# Side-chain requirements of an antibody Fv directed at a periplasmic heavy metal sensor

The surface covered by the binder was a helical face of a periplasmic heavy metal sensor from unclassified Gemmatimonadota, where small and aliphatic side chains lay among polar and charged ones. The binder was an antibody Fv, numbered here sequentially along each chain.

Target sequence: MELLFRDITLTPAQQAKVDSIQAHYRSERPSFTPGTPPDSATRDKIRALFQRERDDLRAVLTPDQQKTFDRNVEEMRQRRPGGGS

Starting design: VH: DVQLQESGPGLVKPSQSLSLTCTVTGYSNINGQFSNWIRQFPGNKLEWMGYIFLREIKSYNPSLKSRISITRDTSKNQFFLQLNSVTTEDTATYYCAIIDIPSSYWGQGTLVTVSA VL: DIVLTQSPTIMSVSPGEKVTLTCSASSSVNSNYLYWYQQKPGSSPKVWIYSASNLASGVPARFSGSGSGTSYSLTISSMEAEDAASYFCLQTSKGSWTFGGGTKLELK

Backbone model:
């Protein structure tokens, strides 16, 4: 989450909305047993919830902030173990 | 030029449901805002009831959580309160409010009396 | 849930006197999410101070806000007749939002 908001300064109103979004998705994500990997259906649900969370977070930003947010998302997506290029 | 207007029955019998509509004008899209219901009891105490925000994010006062539902129709710029199983203790002035600090937009309030 | 306590319930103050209204929280509140509302009879509440210390647009400079953690205050440096109203604090720092019980400020 810190990387998503790199170079973005949130107003107090925006921060309240981000907090509400994050609390909602935290409550929606399934818990899993330590040491037991989640099955494919659970992994797909978790991935979908993270995508919905990013969409909702994006929606509370100004157009200029959204451009920075989209760049941050793309940079996170391009990063790989071992420092991809 | 943002205006909010509450509408609905002013009198509800005990054990029935209270249903109110907030109509918002002068605002293009309420989806990205905390759309709240707040009530004020005789004696002036304010109680936050809950909000709806974005598509499906809702937050309710825990004291009401078993009886409250807040929904929205963004195509009409409206949001709704339903409070089930009312008692005389639910008699209050009901406000809808969009709170986007530093700005705060409230309706005029509507008195709902719960009486047999 | 956070309980916000405002006391006294009613305060009578002479014109020109300094006024301090208090809001005490049952646990620590982020000051960025602590607000004050003013309500006059027959009207809806209006935001007066946001994020503990910032005056809303149009609020006279005689008003100020301060505090952190569990203790917050609204101060009027010199009471004016138009300041007679009810004042409520609001916190939004945890999932459910809570109002204080309010203080009715009257002219003596």

In the starting complex, target Lys17 formed a salt bridge with VH Asp100 and hydrogen bonds with VH Gln33 and the backbone of VH Gly32. VH Phe34 lay over the same stretch of helix, and CDR-H2 extended across target Ser20, Ile21 and His24 to Arg52 and Asp56. VL Tyr33 met the target around Ala16.

All structures and binding outcomes described here came from computation, not experiment. Each variant was compared with the reference, the best design up to that point.

## 1. VH G32V

VH G32V left predicted binding unchanged, and the starting design remained the reference. Valine kept the backbone hydrogen bond from this CDR-H1 position to target Lys17 and added a contact with target Ala59, which brought no evident benefit.

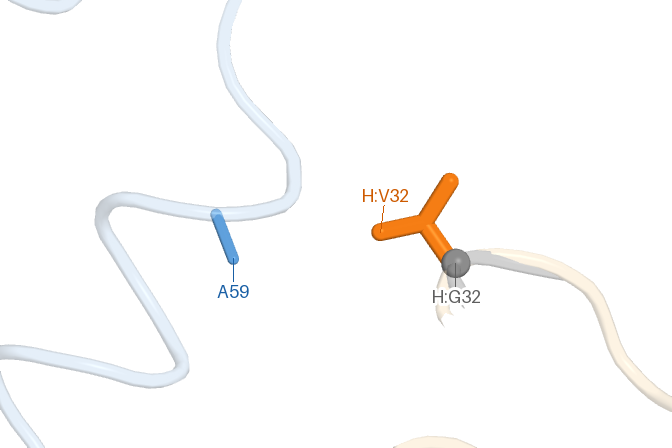
VH G32V beside target Ala59, with the old side chain in gray, the new one in orange and the target residue in blue. In every panel, a dashed line is a polar contact in that particular model; a bond that most other predictions lack is treated as absent in the text.

## 2. VH F34A/Y51N

The VH F34A/Y51N variant ranked far worse. VH Phe34 had covered target Ala16, Lys17 and Ser20, while VH Tyr51 of CDR-H2 had hydrogen-bonded to that serine. Without these rings, the Fv could not be placed reliably. Lost packing was a plausible cause, although the two edits were not separated.

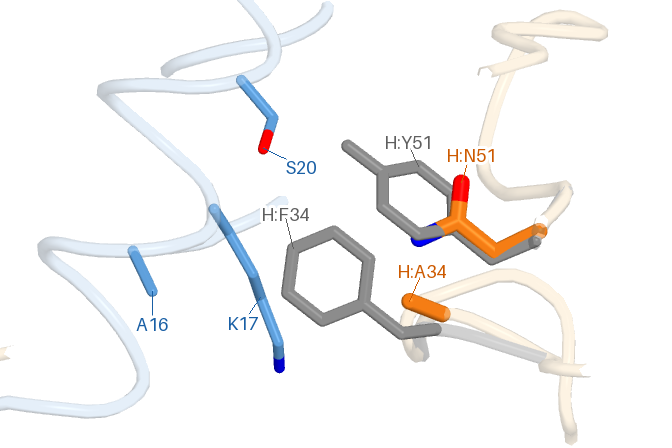
VH F34A/Y51N with target Ala16, Lys17 and Ser20.

## 3. VL Y33Q

With VL Y33Q, the design ranked about the same, and the edit was not kept. Like the CDR-L1 tyrosine, glutamine rested against target Gln15 and Ala16, but it hydrogen-bonded to the backbone of target Pro12 instead of to Asp19. One polar contact apparently substituted for another. The salt bridge from VH Glu56 to target Arg52 also disappeared, without a net penalty.

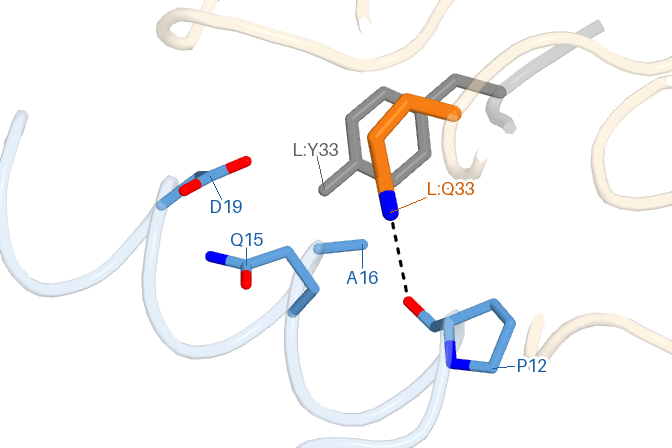
VL Y33Q with target Pro12, Gln15, Ala16 and Asp19.

## 4. VH F53L/R55I

VH F53L/R55I was predicted to bind better and became the reference. In CDR-H2, leucine retained the phenylalanine's packing against target Lys17 and Ile21 but gave up Ser20. VH Arg55 had stood close to the similarly charged target Arg52, whereas isoleucine made no persistent contact. Relief of repulsion may have helped, as may a better fit of leucine, but neither edit was tested alone.

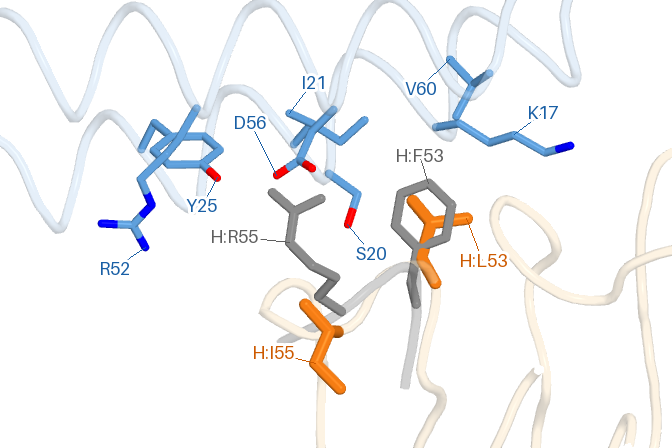
VH F53L/R55I with target residues including Lys17, Ser20, Ile21 and Arg52.

## 5. VH G32L

Predicted binding was greatly reduced by VH G32L. Glycine had brought its backbone within hydrogen-bonding distance of target Lys17, but the leucine variant had no dependable binding orientation. Because valine had been tolerated, albeit in the starting design, the longer reach of leucine seemed a likelier cause than a strict need for glycine.

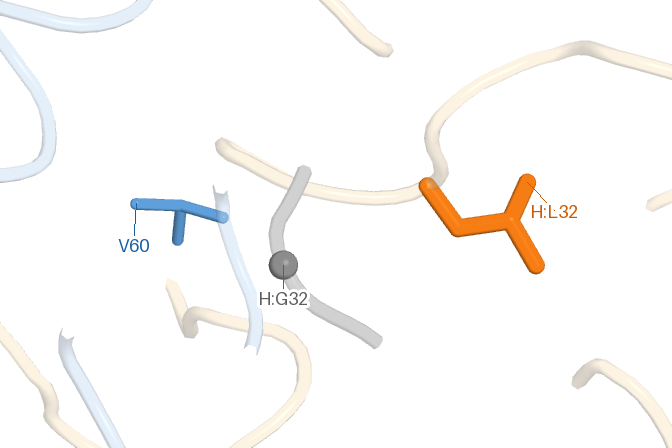
VH G32L laid onto the earlier design's pose, with target Val60.

## 6. VH N31T

VH N31T improved predicted binding and was carried forward alongside F53L/R55I. Neither asparagine nor threonine engaged the target steadily from this CDR-H1 position, so direct contacts did not explain the gain. Elsewhere, VH Ile57 acquired a contact with target Asp56, possibly through a small adjustment in how the loops sat.

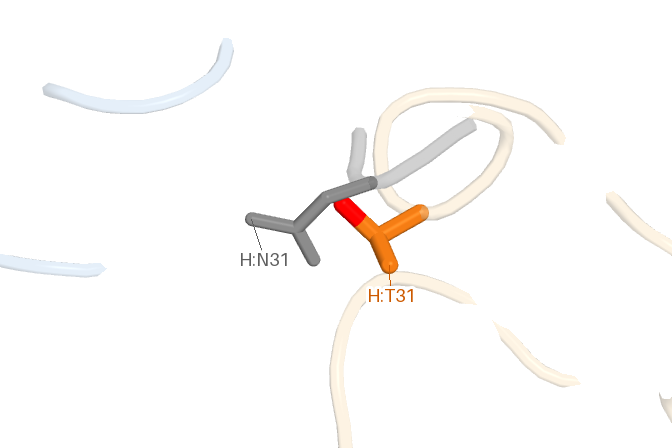
VH N31T, with no target residue near enough to be drawn.

## 7. VH F34A/I57M

The VH F34A/I57M variant was predicted to bind much worse. In the reference, VH Phe34 lay across target Ala16, Lys17 and Ser20, and VH Ile57 of CDR-H2 against target Ile21, His24 and Asp56. No trustworthy complex emerged after the edits. F34A had now appeared in two unfavorable pairs, which cast suspicion on it without clearing the flexible methionine.

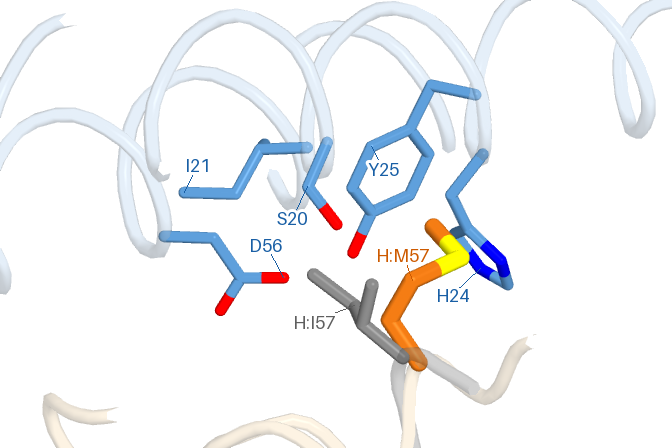
VH I57M with target Ser20, Ile21, His24, Tyr25 and Asp56.

## 8. VH G32L

Tried again in the reference containing VH Thr31, VH G32L ranked far worse. The Fv shifted, the backbone hydrogen bond to target Lys17 gave way to a glancing contact, and VH Ile57 parted from target Asp56. This suggested that leucine could be accommodated only by displacing the binder.

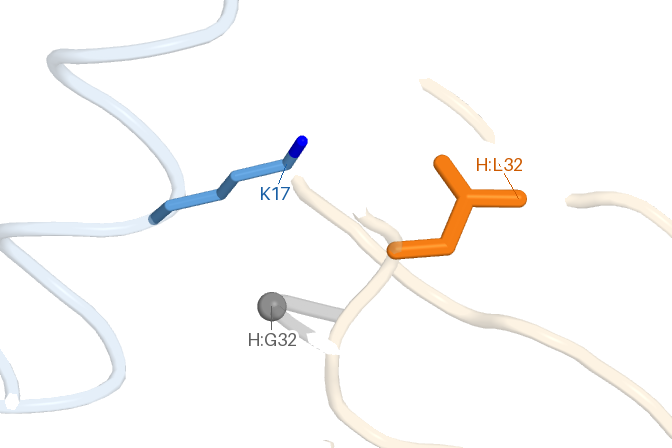
VH G32L with target Lys17, the old binder laid onto the new pose.

## 9. VH I57V/VL Y33H

Combining VH I57V with VL Y33H sharply reduced predicted binding. The shorter valine still reached target Ile21 and His24, but not Asp56. In this reference, VL Tyr33 lay against target Pro12 and Ala16 and hydrogen-bonded to the Pro12 backbone; histidine kept only the Ala16 contact. VL Asn32 also lost its hold on Pro12. A new backbone hydrogen bond between VH Glu56 and target His24 evidently did not compensate, and the penalty could not be divided between the edits.

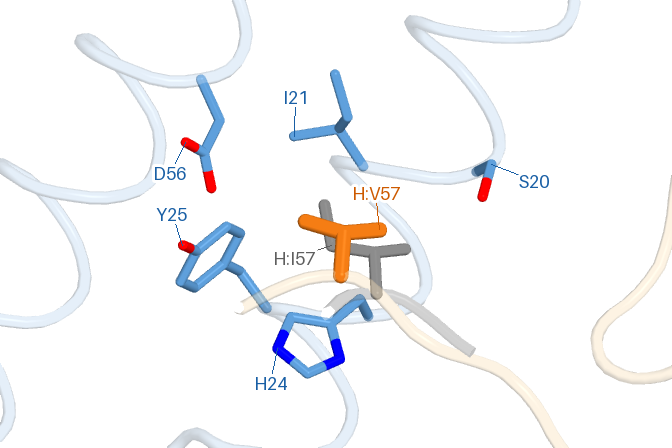
VH I57V with target Ser20, Ile21, His24, Tyr25 and Asp56.

## 10. VH F34V

VH F34V ranked far below the reference. Valine retained contact with target Lys17 but not with Ala16 or Ser20. Meanwhile, VH Ile57 exchanged target Asp56 for Ser20, and VH Glu56 came against target His24. This single edit showed that position 34 mattered in itself, probably because a broad ring could span small residues on neighboring helical turns.

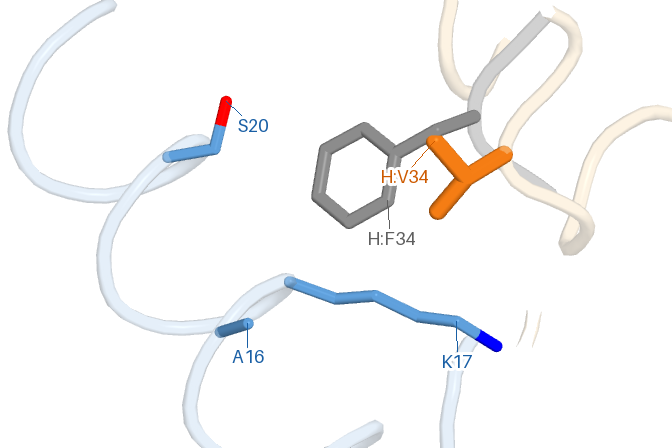
VH F34V with target Ala16, Lys17 and Ser20.

## 11. VH I57Y

The Fv carrying VH I57Y was predicted to bind far worse. Isoleucine had fitted against target Ile21, His24 and Asp56, whereas the tyrosine variant yielded no well-defined complex. The large, rigid ring may have exceeded the space available.

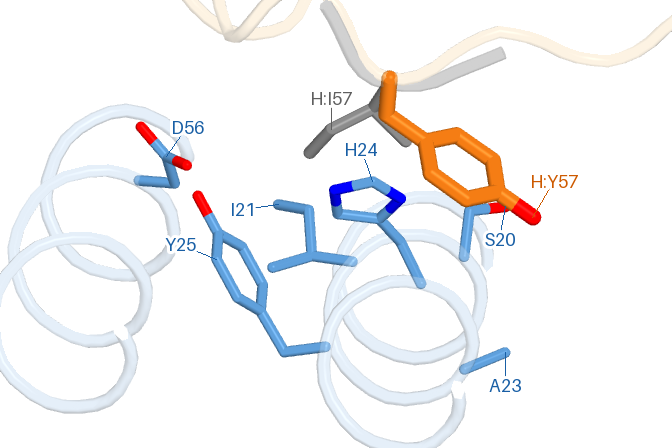
VH I57Y with target Ser20, Ile21, Ala23, His24, Tyr25 and Asp56.

## 12. VL Y33F

Predicted binding fell steeply with VL Y33F. Phenylalanine preserved the packing against target Pro12 and Ala16 but, lacking the hydroxyl, lost the hydrogen bond to the Pro12 backbone. Glutamine had made that bond and been tolerated in the starting design, so a suitably placed donor appeared to matter more than aromaticity. Histidine, which had not made the bond, also fitted this reading.

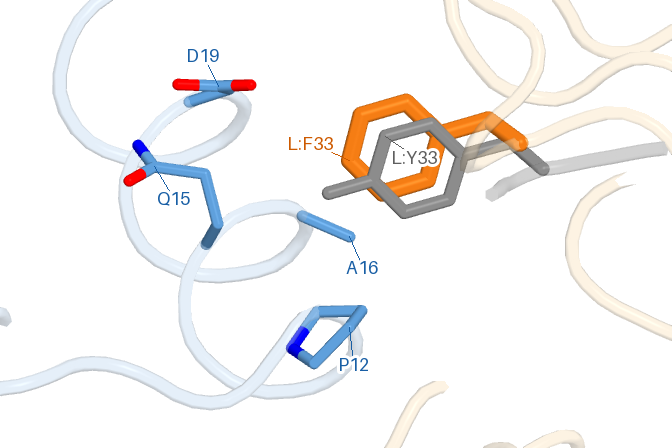
VL Y33F with target Pro12, Gln15, Ala16 and Asp19.

## 13. VH I101T

VH I101T ranked worse. The CDR-H3 isoleucine had only grazed target Pro12 and Ala13, and the smaller, more polar threonine brushed Ala13 alone. The salt bridge between VH Glu56 and target Arg52 was lost, but the same loss had carried no net cost in variant 3, so the contacts offered no clear explanation.

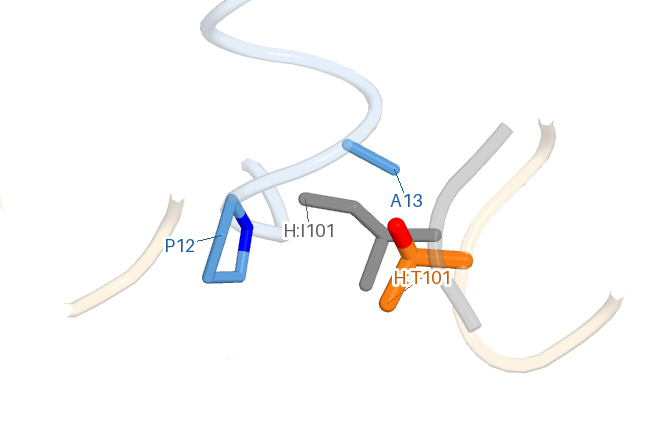
VH I101T with target Pro12 and Ala13.

## 14. VH G32Y

With VH G32Y, predicted binding was much reduced. Glycine had supplied a backbone hydrogen bond to target Lys17, but with tyrosine the placement of the Fv became uncertain. As with leucine, a side chain larger than valine seemed to disturb the loop or its approach to the target.

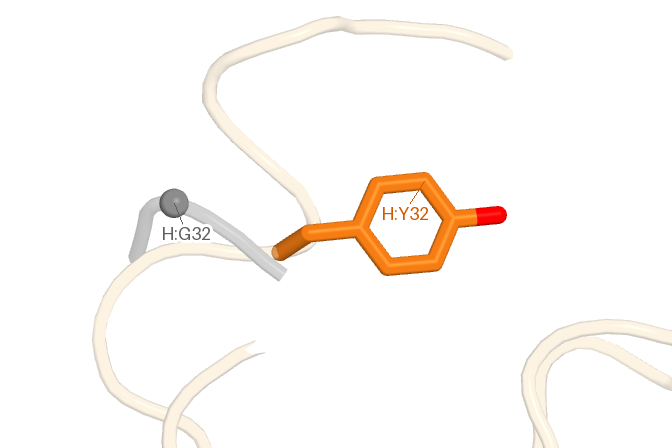
VH G32Y laid onto the earlier design's pose, with no target residue near enough to be drawn.

## 15. VH L53Y/I57L

VH L53Y/I57L ranked far worse. Both reference residues had leaned on target Ile21, with VH Leu53 also meeting Lys17 and VH Ile57 meeting His24 and Asp56. The variant settled into no reliable arrangement. Since phenylalanine had been accommodated at position 53, the tyrosine hydroxyl or the altered branching at position 57 might have been responsible, but their effects were not distinguished.

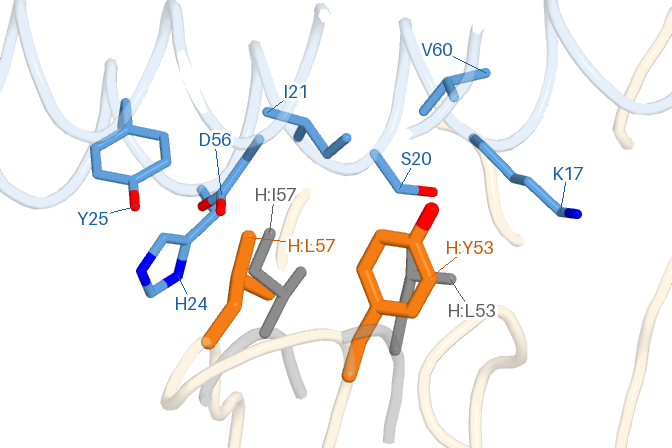
VH L53Y/I57L with target residues including Lys17, Ile21, His24 and Asp56.

## 16. VH D100N

The VH D100N variant was predicted to bind much worse. The CDR-H3 salt bridge to target Lys17 dwindled to a marginal contact, and VL Asn32 left target Pro12, although a backbone hydrogen bond formed between VH Glu56 and target His24. Because asparagine is nearly the size of aspartate, the missing negative charge was the likely cause.

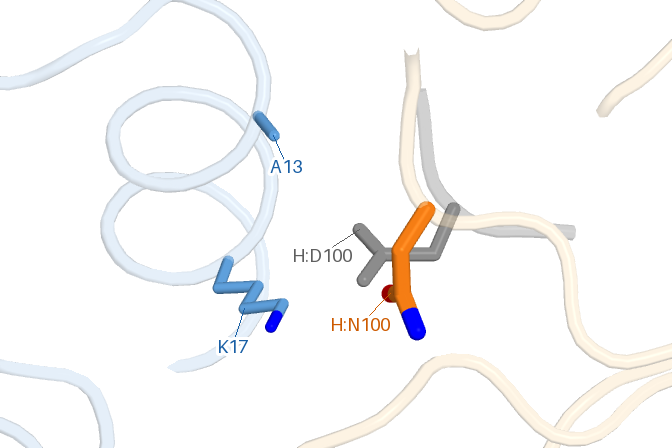
VH D100N with target Ala13 and Lys17.

## The resulting design and the preferences of the target

The best design was variant 6, carrying VH N31T/F53L/R55I. It ranked better than the starting design, and its interface was predicted with confidence.

Final design: VH: DVQLQESGPGLVKPSQSLSLTCTVTGYSNITGQFSNWIRQFPGNKLEWMGYILLIEIKSYNPSLKSRISITRDTSKNQFFLQLNSVTTEDTATYYCAIIDIPSSYWGQGTLVTVSA VL: DIVLTQSPTIMSVSPGEKVTLTCSASSSVNSNYLYWYQQKPGSSPKVWIYSASNLASGVPARFSGSGSGTSYSLTISSMEAEDAASYFCLQTSKGSWTFGGGTKLELK

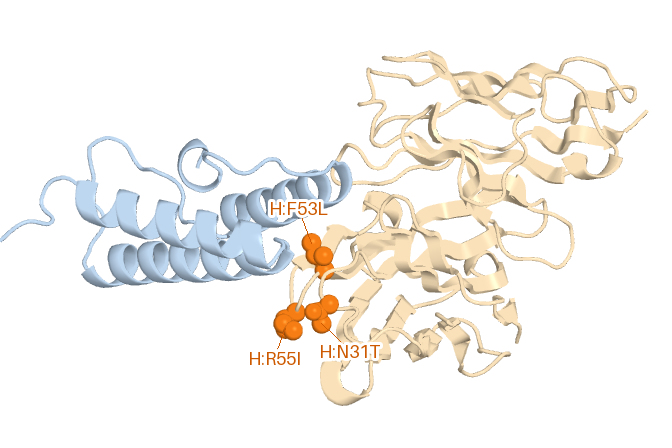
The whole final complex, with the target in pale blue, the binder in pale orange and the side chains that differ from the start as orange spheres.

The predictions favored a binder organized around target Lys17, with a carboxylate at VH 100 to pair with it, a broad ring at VH 34 across Ala16, Lys17 and Ser20, and a small residue at VH 32 to preserve the backbone hydrogen bond. Around target Ile21, they favored the aliphatic set of VH Leu53, Leu54 and Ile57, although Leu54 was never varied. At VL 33, the preference was for a donor able to reach the backbone of target Pro12. VH Tyr51 and Glu56 supplied polar contacts to target Ser20 and Arg52, but their individual value was not isolated.

Away from steady contact, the preferred design had threonine at VH 31, isoleucine at VH 101 and, introduced together with Leu53, a neutral residue at VH 55 in place of a positive charge near target Arg52. The predictions argued against side chains larger than valine at VH 32, a smaller residue at VH 34, tyrosine at VH 57, loss of the charge at VH 100 and loss of the hydrogen bond from VL 33.